Designing a minibinder for an Albimonas acetyltransferase

The target is an acetyltransferase (GNAT) family protein from Albimonas.

Target sequence: MAPPVSSDPEAPSRGEAEGLTWRRNRPVALEPLAGWFRDAQDMAFAHPFARFPFDADEWEELLTRPSPAFFYAERDGVPFAHFGLRPGDDAVHLCFLVMDPARRGQGLARPLIRLTAAAGRARMPGARRMTLNVSQGNLRAERLYLSLGFRRTGGAEEGMFQMERPLGPQPPWDRP

Starting binder sequence: MEKNLAVTEEEYLKIKKEYEELKEEYKKNPNDSSLNGEELDALYYRFALVRNRYWDALEELEQ

Co-folded model of the target and the binder:
């Protein structure tokens, strides 16, 4: 039985890894996030139950929750992704991940996931695993996560399946 | 004349109230390690699903 983890109330509001920066989205800023959904599929992969087009009231309600904690990822001070982290059983759970579509295909996906792991270590230092859910049919995301050492941990539930990987103190994947 | 909605206003308001109460419990107990966010996350997804079905049903009536 895995021990519970908790968020560190003194966790930093920003950090660096992989040449990228993460920062808490607090006070909540809906821009530039609101512009990162070009169609309903983009929305569904980030938040399968959200409305499309982007609804500011819906997202403000989500982003003001005490958990997950929400963050922008930045390159050279420019936000390019947004994600949530919450504790799980001996784990950090990554959720609500979206990347600016204009920044896709530029080699940022792998370093982004490693950045979320660094943010997770900073916020939940007791966690030994990172978990996430993938929509069935999002084959690109599944292949990316497999290449980063994630593995499926169960069958599909409500059109999504969970993947998991160990969360070590320093990930060996920082090499090409 | 009114159609039967796929989700009624009563069903929507019930799940919304449950979600808002749990969210408030998390806010009032920031140091309670037993509140890891998984329950709030699961309830939020159920709330969002019911809300969307309710809003879609209302849009059909306005057509």
């Amino acid at each position: 039985m895995a021990p519970p983890v908790s968020s560190d109330p003194e966790a930093p509001s920003r950090g660096e890894a992989e040449g990228l920066t993460w920062r808490r989205n607090r006070p909540v800023a809906l821009e530039p996030l609101a512009g990162w959904f070009r169609d309903a599929q983009d929305m569904a992969f980030a938040h399968p139950f959200a409305r499309f087009p982007f609804d500011a009231d819906e997202w403000e309600e989500l982003l003001t929750r005490p958990s997950p904690a929400f963050f922008y990822a930045e390159r050279d001070g420019v936000p390019f992704a947004h994600f949530g982290l919450r504790p799980g059983d001996d784990a950090v759970h990554l959720c609500f991940l979206v990347m600016d579509p204009a920044r896709r295909g530029q080699g940022l996906a792998r370093p982004l996931i490693r950045l979320t792991a660094a943010a997770g270590r900073a916020r939940m230092p007791g966690a030994r695993r990172m978990t996430l859910n993938v929509s069935q049919g999002n084959l690109r995301a599944e292949r990316l996560y497999l290449s980063l050492g994630f593995r499926r941990t169960g069958g599909a539930e409500e059109g999504m399946f969970q993947m998991e990987r160990p969360l070590g103190p320093q990930p060996p994947w920082d090499r090409p | 004349m009114e159609k039967n909605l796929a989700v009624t206003e009563e069903e929507y308001l019930k799940i919304k109230k449950e979600y808002e109460e749990l969210k408030e419990e998390y806010k009032k107990n920031p140091n309670d390690s037993s509140l890891n966010g998984e329950e709030l996350d699961a309830l939020y997804y159920r709330f969002a699903l019911v809300r969307n079905r309710y809003w879609d049903a209302l849009e059909e009536l306005e057509q």

All structures and binding effects described here come from computer prediction, not laboratory measurement.

1. In the starting design, our first reference, Tyr19 on helix 1 hydrogen-bonds to the target's Glu61 and rests against it and Arg65. With aspartate in place of Tyr19, is predicted binding tighter, looser or the same? Tighter. Asp19 forms a salt bridge with Arg65, while the binder's Asp41 gives up its own. The new pairing seems to outweigh the like charge of nearby Glu61. This variant becomes the reference.

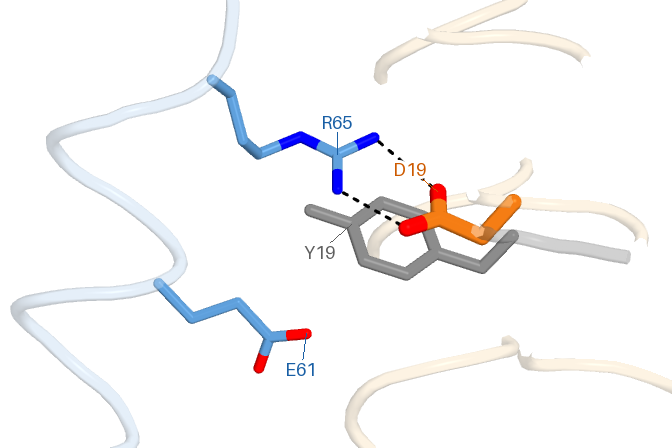
Aspartate in place of Tyr19, with the old side chain gray, the new one orange and the target's Glu61 and Arg65 blue. These views use one predicted model apiece and draw its polar contacts as dashes; the text follows the consensus of the predictions, so the two can differ.

2. On helix 2, Tyr45 lies against the target's His47, Pro48, Phe49 and Phe96, Trp55 against its Arg51, Asp57 and Glu58, and Glu59 pairs with that arginine. Would phenylalanine in place of Tyr45, tyrosine in place of Trp55 and arginine in place of Glu59 improve predicted binding? No, they are a setback. Phe45 keeps the same partners, but Tyr55 only grazes the target's Arg51 and Arg59 finds no lasting contact. The lost salt bridge is a plausible cause, though it is not tested alone.

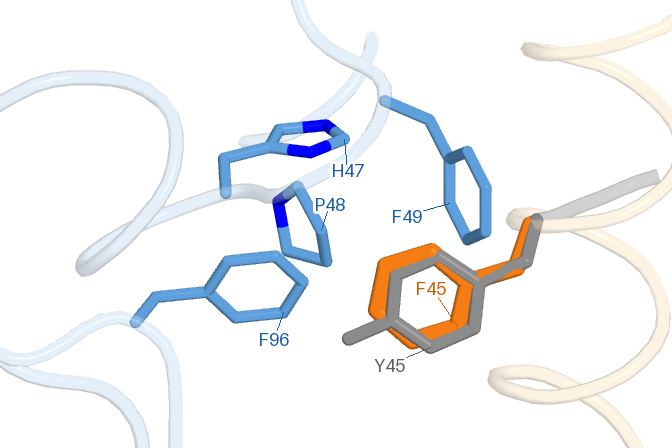
Phenylalanine in place of Tyr45, beside the target's His47, Pro48, Phe49 and Phe96.

3. Asn52 on helix 2 hydrogen-bonds to the target's Glu58 and Phe49 backbone, and touches its Arg51. How does the model characterise arginine in place of Asn52? Greatly improved binding. Arg52 hydrogen-bonds to the backbone of the target's Ala50, and the binder's Ala48 settles against Phe49, although its Asp56 loses a salt bridge. The longer side chain may let the helix sit better against this target loop. The variant is the new reference.

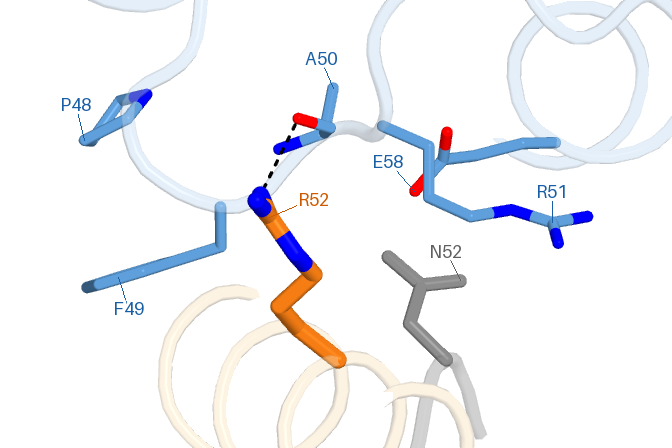
Arginine in place of Asn52, near the target's Phe49, Ala50, Arg51 and Glu58.

4. The binder's loop residue Asn36 has no stable contact, Ala48 touches the target's Phe49, and the binder's Arg51 pairs with the target's Glu58 and Glu61. What is the predicted verdict on glutamate in place of Asn36, proline in place of Ala48 and glutamine in place of Arg51? Much looser, with no reliable placement on the target. Proline may distort helix 2, and neutral glutamine cannot form salt bridges, but the effects cannot be separated.

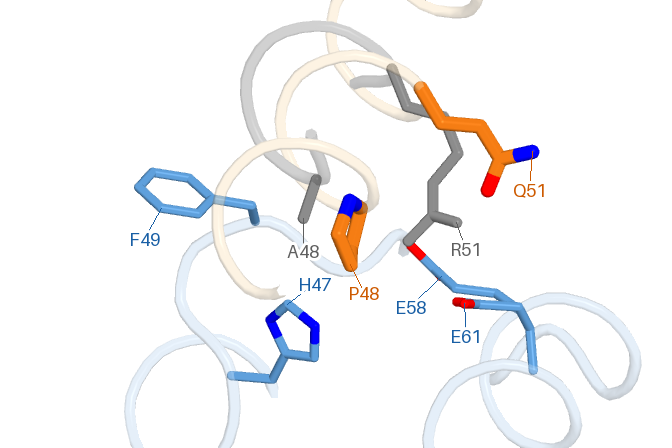
Glutamine in place of Arg51 and proline in place of Ala48, overlaid on the reference pose by the target's His47, Phe49, Glu58 and Glu61.

5. Along helix 2, Asp41 pairs with the target's Arg86, Phe47 brushes its Glu61, and Leu49 touches its Phe49. Would leucine in place of Asp41, tyrosine in place of Phe47 and arginine in place of Leu49 give a better predicted binder? Yes, an improvement. Leu41 nestles against the target's Pro68, Arg86 and Phe96, Tyr47 hydrogen-bonds to Glu61, and Arg49 keeps the Phe49 contact while adding a salt bridge to Glu158. The binder's Leu40 also gains a backbone hydrogen bond to Arg65. Any of these could contribute, and all three substitutions enter the reference.

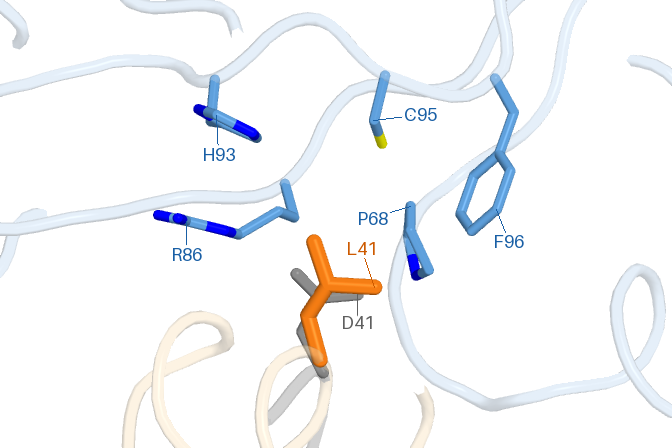
Leucine in place of Asp41, among the target's Pro68, Arg86, His93, Cys95 and Phe96.

6. The binder's Tyr26 rests on the target's Pro66 and Ser67, Leu40 bonds to Arg65 through its backbone, and Arg49 meets Phe49 and Glu158. What binding is expected with leucine in place of Tyr26, phenylalanine in place of Leu40 and asparagine in place of Arg49? Severely impaired binding, with no trustworthy pose. Losing the ring at 26, crowding at 40 or removing the charge at 49 could each be responsible.

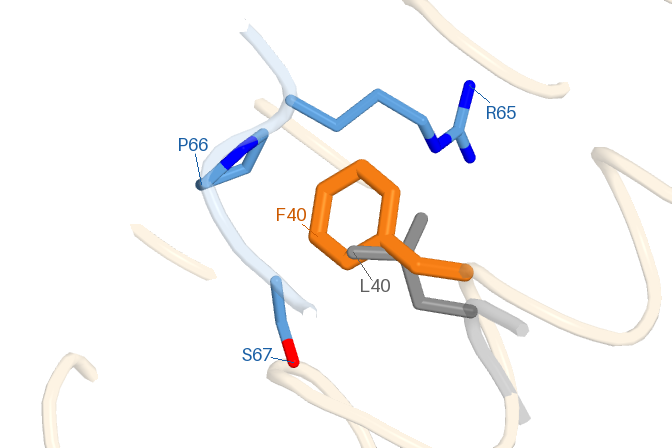
Phenylalanine in place of Leu40, overlaid on the reference pose near the target's Arg65, Pro66 and Ser67.

7. Pro30, in the loop between the binder's helices, makes no consistent target contact. Does leucine in place of Pro30 tighten, loosen or preserve predicted binding? It loosens it greatly, and the model cannot settle on a pose. Contacts do not explain this, but proline's rigidity may shape the turn that positions the two helices.

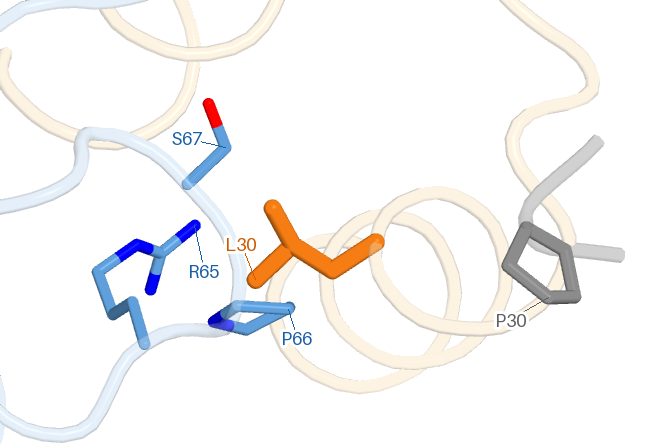
Leucine in place of Pro30, overlaid on the reference pose with the target's Arg65, Pro66 and Ser67.

8. Trp55 on helix 2 leans on the target's Arg51. Would tyrosine in place of Trp55, by itself, improve on the reference in the model? No, it is a lateral change. Tyr55 leans on the same arginine, so the smaller ring appears sufficient. This hints that the setback in variant 2 came from its other substitutions, although the reference has since changed. Trp55 stays.

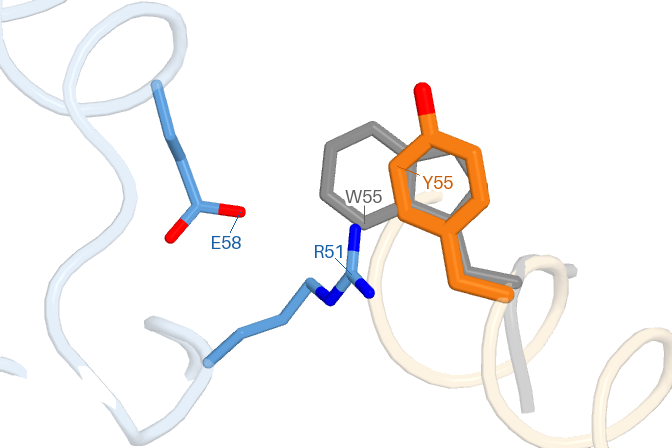
Tyrosine in place of Trp55, beside the target's Arg51 and Glu58.

9. The binder's Lys23 touches the target's like-charged Arg65, Glu38 lies against Arg86, and Tyr47 hydrogen-bonds to Glu61. What is the computed effect of asparagine in place of Lys23, isoleucine in place of Glu38 and tryptophan in place of Tyr47? Essentially unchanged binding. Asn23 touches the target's Pro66, Ile38 reaches Arg86 and Gly88, and Trp47 only skims Glu61 and Arg65. Relief from repulsion may offset the hydrogen bonds lost at binder positions 47 and 40. The reference stands.

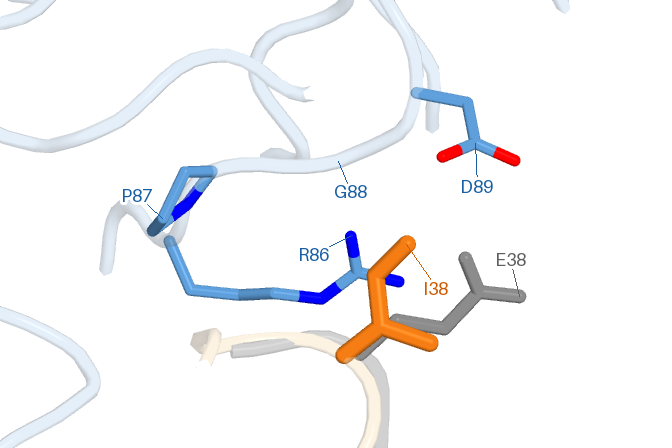
Isoleucine in place of Glu38, by the target's Arg86, Pro87, Gly88 and Asp89.

10. Leu41 on helix 2 sits against the target's Pro68, Arg86 and Phe96. With serine in place of Leu41, is modelled binding tighter, looser or the same? Far looser. Ser41 hydrogen-bonds to Arg86 but loses the other two partners, the binder shifts, and its Asp19 parts from Arg65. Like the earlier aspartate, serine is probably too small and polar to fill this largely nonpolar patch.

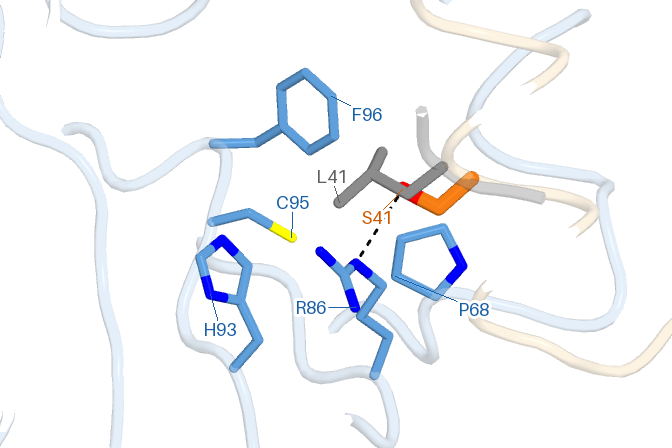
Serine in place of Leu41, among the target's Pro68, Arg86, His93, Cys95 and Phe96.

11. The binder's Asp19 pairs with the target's Arg65, Lys23 lies against that same arginine, and Glu38 touches Arg86. Would glutamate in place of Asp19, glutamate in place of Lys23 and glutamine in place of Glu38 advance predicted binding? No, they are a large setback. Both new glutamates form salt bridges with Arg65, Glu23 touches Pro66, and Gln38 meets Arg86 and Gly88. These contacts look favorable and leave the result unexplained.

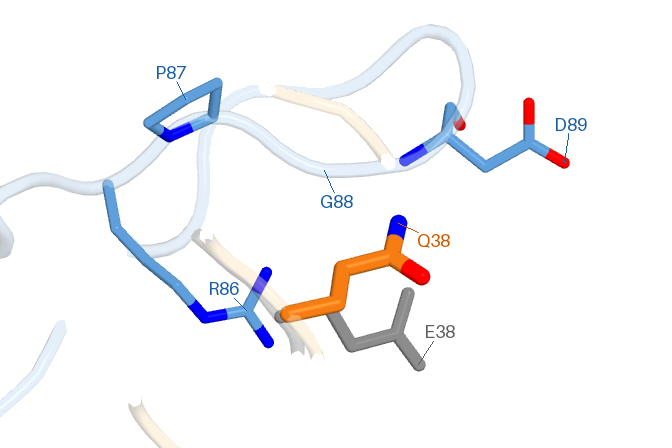
Glutamine in place of Glu38, by the target's Arg86, Pro87, Gly88 and Asp89.

12. Tyr47 on helix 2 rests against the target's Glu61 and hydrogen-bonds to it. How does the model characterise arginine in place of Tyr47? Sharply impaired binding. Arg47 forms a salt bridge with Glu61 but brings positive charge close to Arg65, and the binder's Lys23 and Lys27 lose their packing on Arg65 and Pro66. A neutral ring probably suits this spot better because it lies beside both charges.

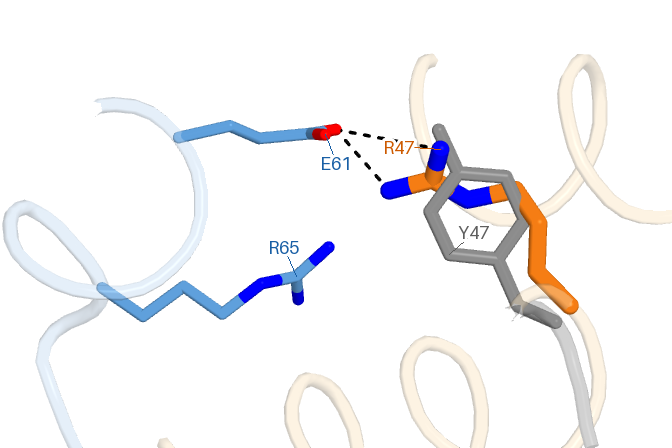
Arginine in place of Tyr47, near the target's Glu61 and Arg65.

13. Leu40 on helix 2 hydrogen-bonds through its backbone to the target's Arg65. What is the predicted verdict on asparagine in place of Leu40? Much looser, with no dependable pose. Asparagine has the same backbone, so that bond alone does not explain the loss. Leucine's nonpolar side chain may help hold the binder's helices in shape.

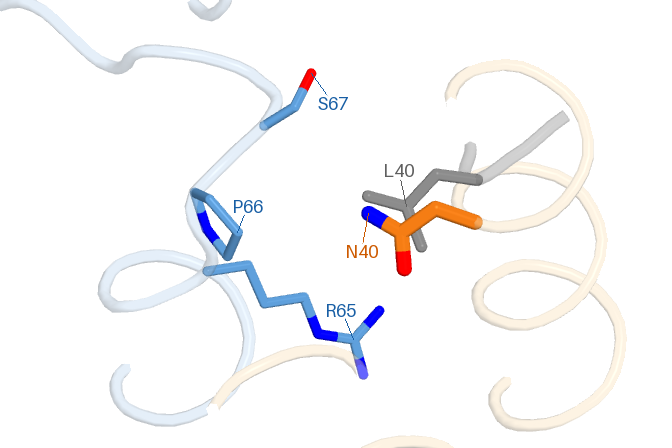
Asparagine in place of Leu40, near the target's Arg65, Pro66 and Ser67.

14. The binder's Tyr26 covers the target's Pro66 and Ser67, Arg49 engages Phe49 and Glu158, and Glu59 pairs with the target's Arg51. Would phenylalanine in place of Tyr26, valine in place of Arg49 and leucine in place of Glu59 be expected to bind better? No, they are a major setback, and the binder's position becomes uncertain. The partners for two salt bridges and a hydroxyl group go at once, so no single cause can be assigned.

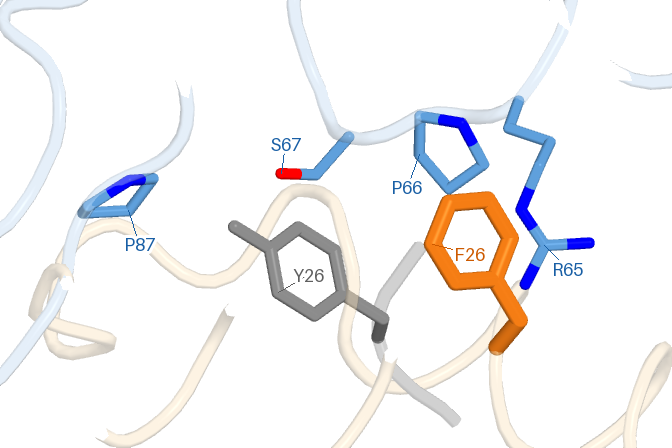
Phenylalanine in place of Tyr26, overlaid on the reference pose with the target's Arg65, Pro66, Ser67 and Pro87.

15. Lys3, near the binder's N-terminus, has no lasting target contact. What binding is predicted with isoleucine in place of Lys3? About the same binding. Ile3 also stays clear of the target, which probably explains the indifference, though the binder's Tyr45 picks up a contact with the target's Met160. The reference is kept.

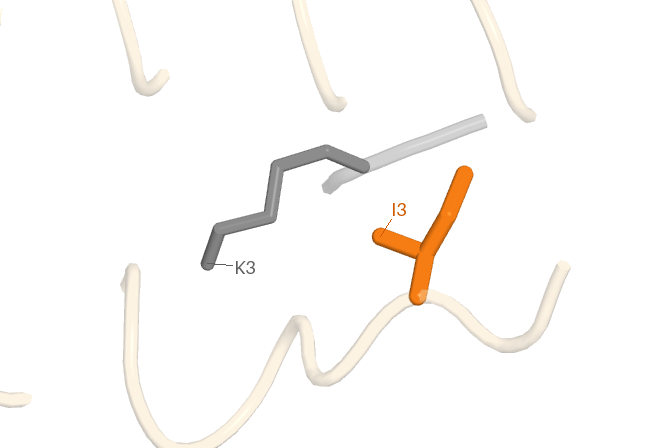
Isoleucine in place of Lys3, with the old binder overlaid on the new pose and no target residue close enough to draw.

16. Glu38 on helix 2 lies against the target's Arg86. Does methionine in place of Glu38 make computed binding tighter, looser or the same? The same. Met38 extends over Arg86, Gly88 and Asp89, while the binder's Leu40 loses its backbone bond to Arg65. The extra contact may be too peripheral to matter, and Glu38 stays.

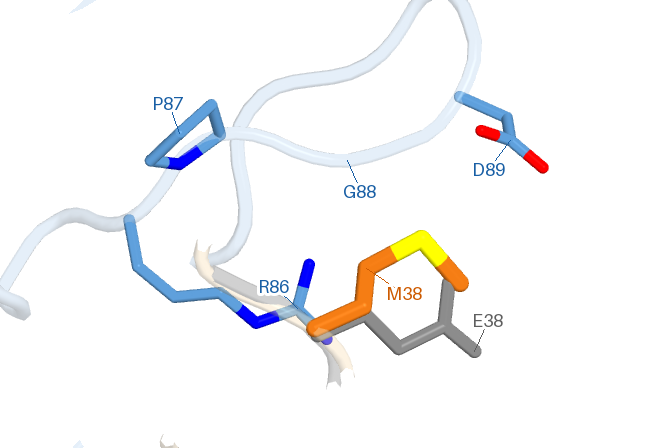
Methionine in place of Glu38, by the target's Arg86, Pro87, Gly88 and Asp89.

The best design overall is variant 5, which carries Asp19, Leu41, Tyr47, Arg49 and Arg52. It is predicted to bind far better than the starting design, with a confidently modelled interface.

Final binder sequence: MEKNLAVTEEEYLKIKKEDEELKEEYKKNPNDSSLNGEELLALYYRYARVRRRYWDALEELEQ

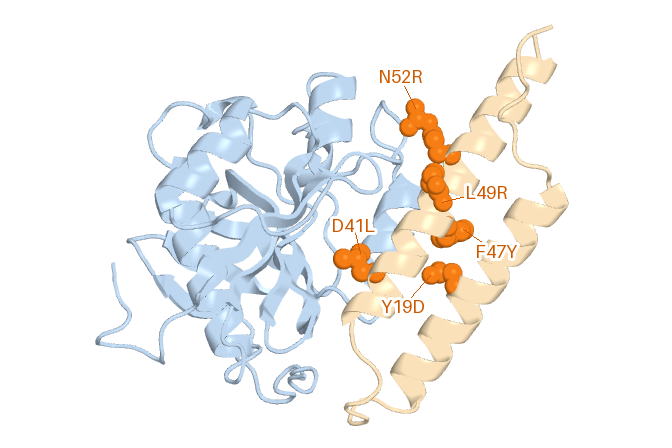
The final complex, with the target pale blue, the binder pale orange and side chains that differ from the start as orange spheres.

What does this target want from a binder? The predictions favor a helix 2 with a nonpolar center: leucine at 41 against the target's Pro68, Arg86 and Phe96, and aromatic rings at 44 and 45 against its His47, Phe49 and Phe96. Tyr44, never varied, also hydrogen-bonds to His47. Small Ala48 fits beside Phe49, and arginine at 52, reaching the target's Ala50 backbone, gives the largest predicted gain from a single substitution.

Around this center, the favored design pairs the binder's Asp19, Arg49, Arg51 and Glu59 with the target's Arg65, Glu158, Glu58 and Glu61, and Arg51, respectively, though only Asp19 is tested alone. It keeps a neutral ring at binder position 47 and Tyr26 on the target's Pro66. Binder positions 3, 38 and 55 appear to allow some variety.

The predictions argue against small polar residues at 40 or 41, positive charge at 47, and replacing Pro30, even though it does not touch the target. Proline within helix 2 is also suspect, and extra salt bridges alone do not ensure tighter predicted binding.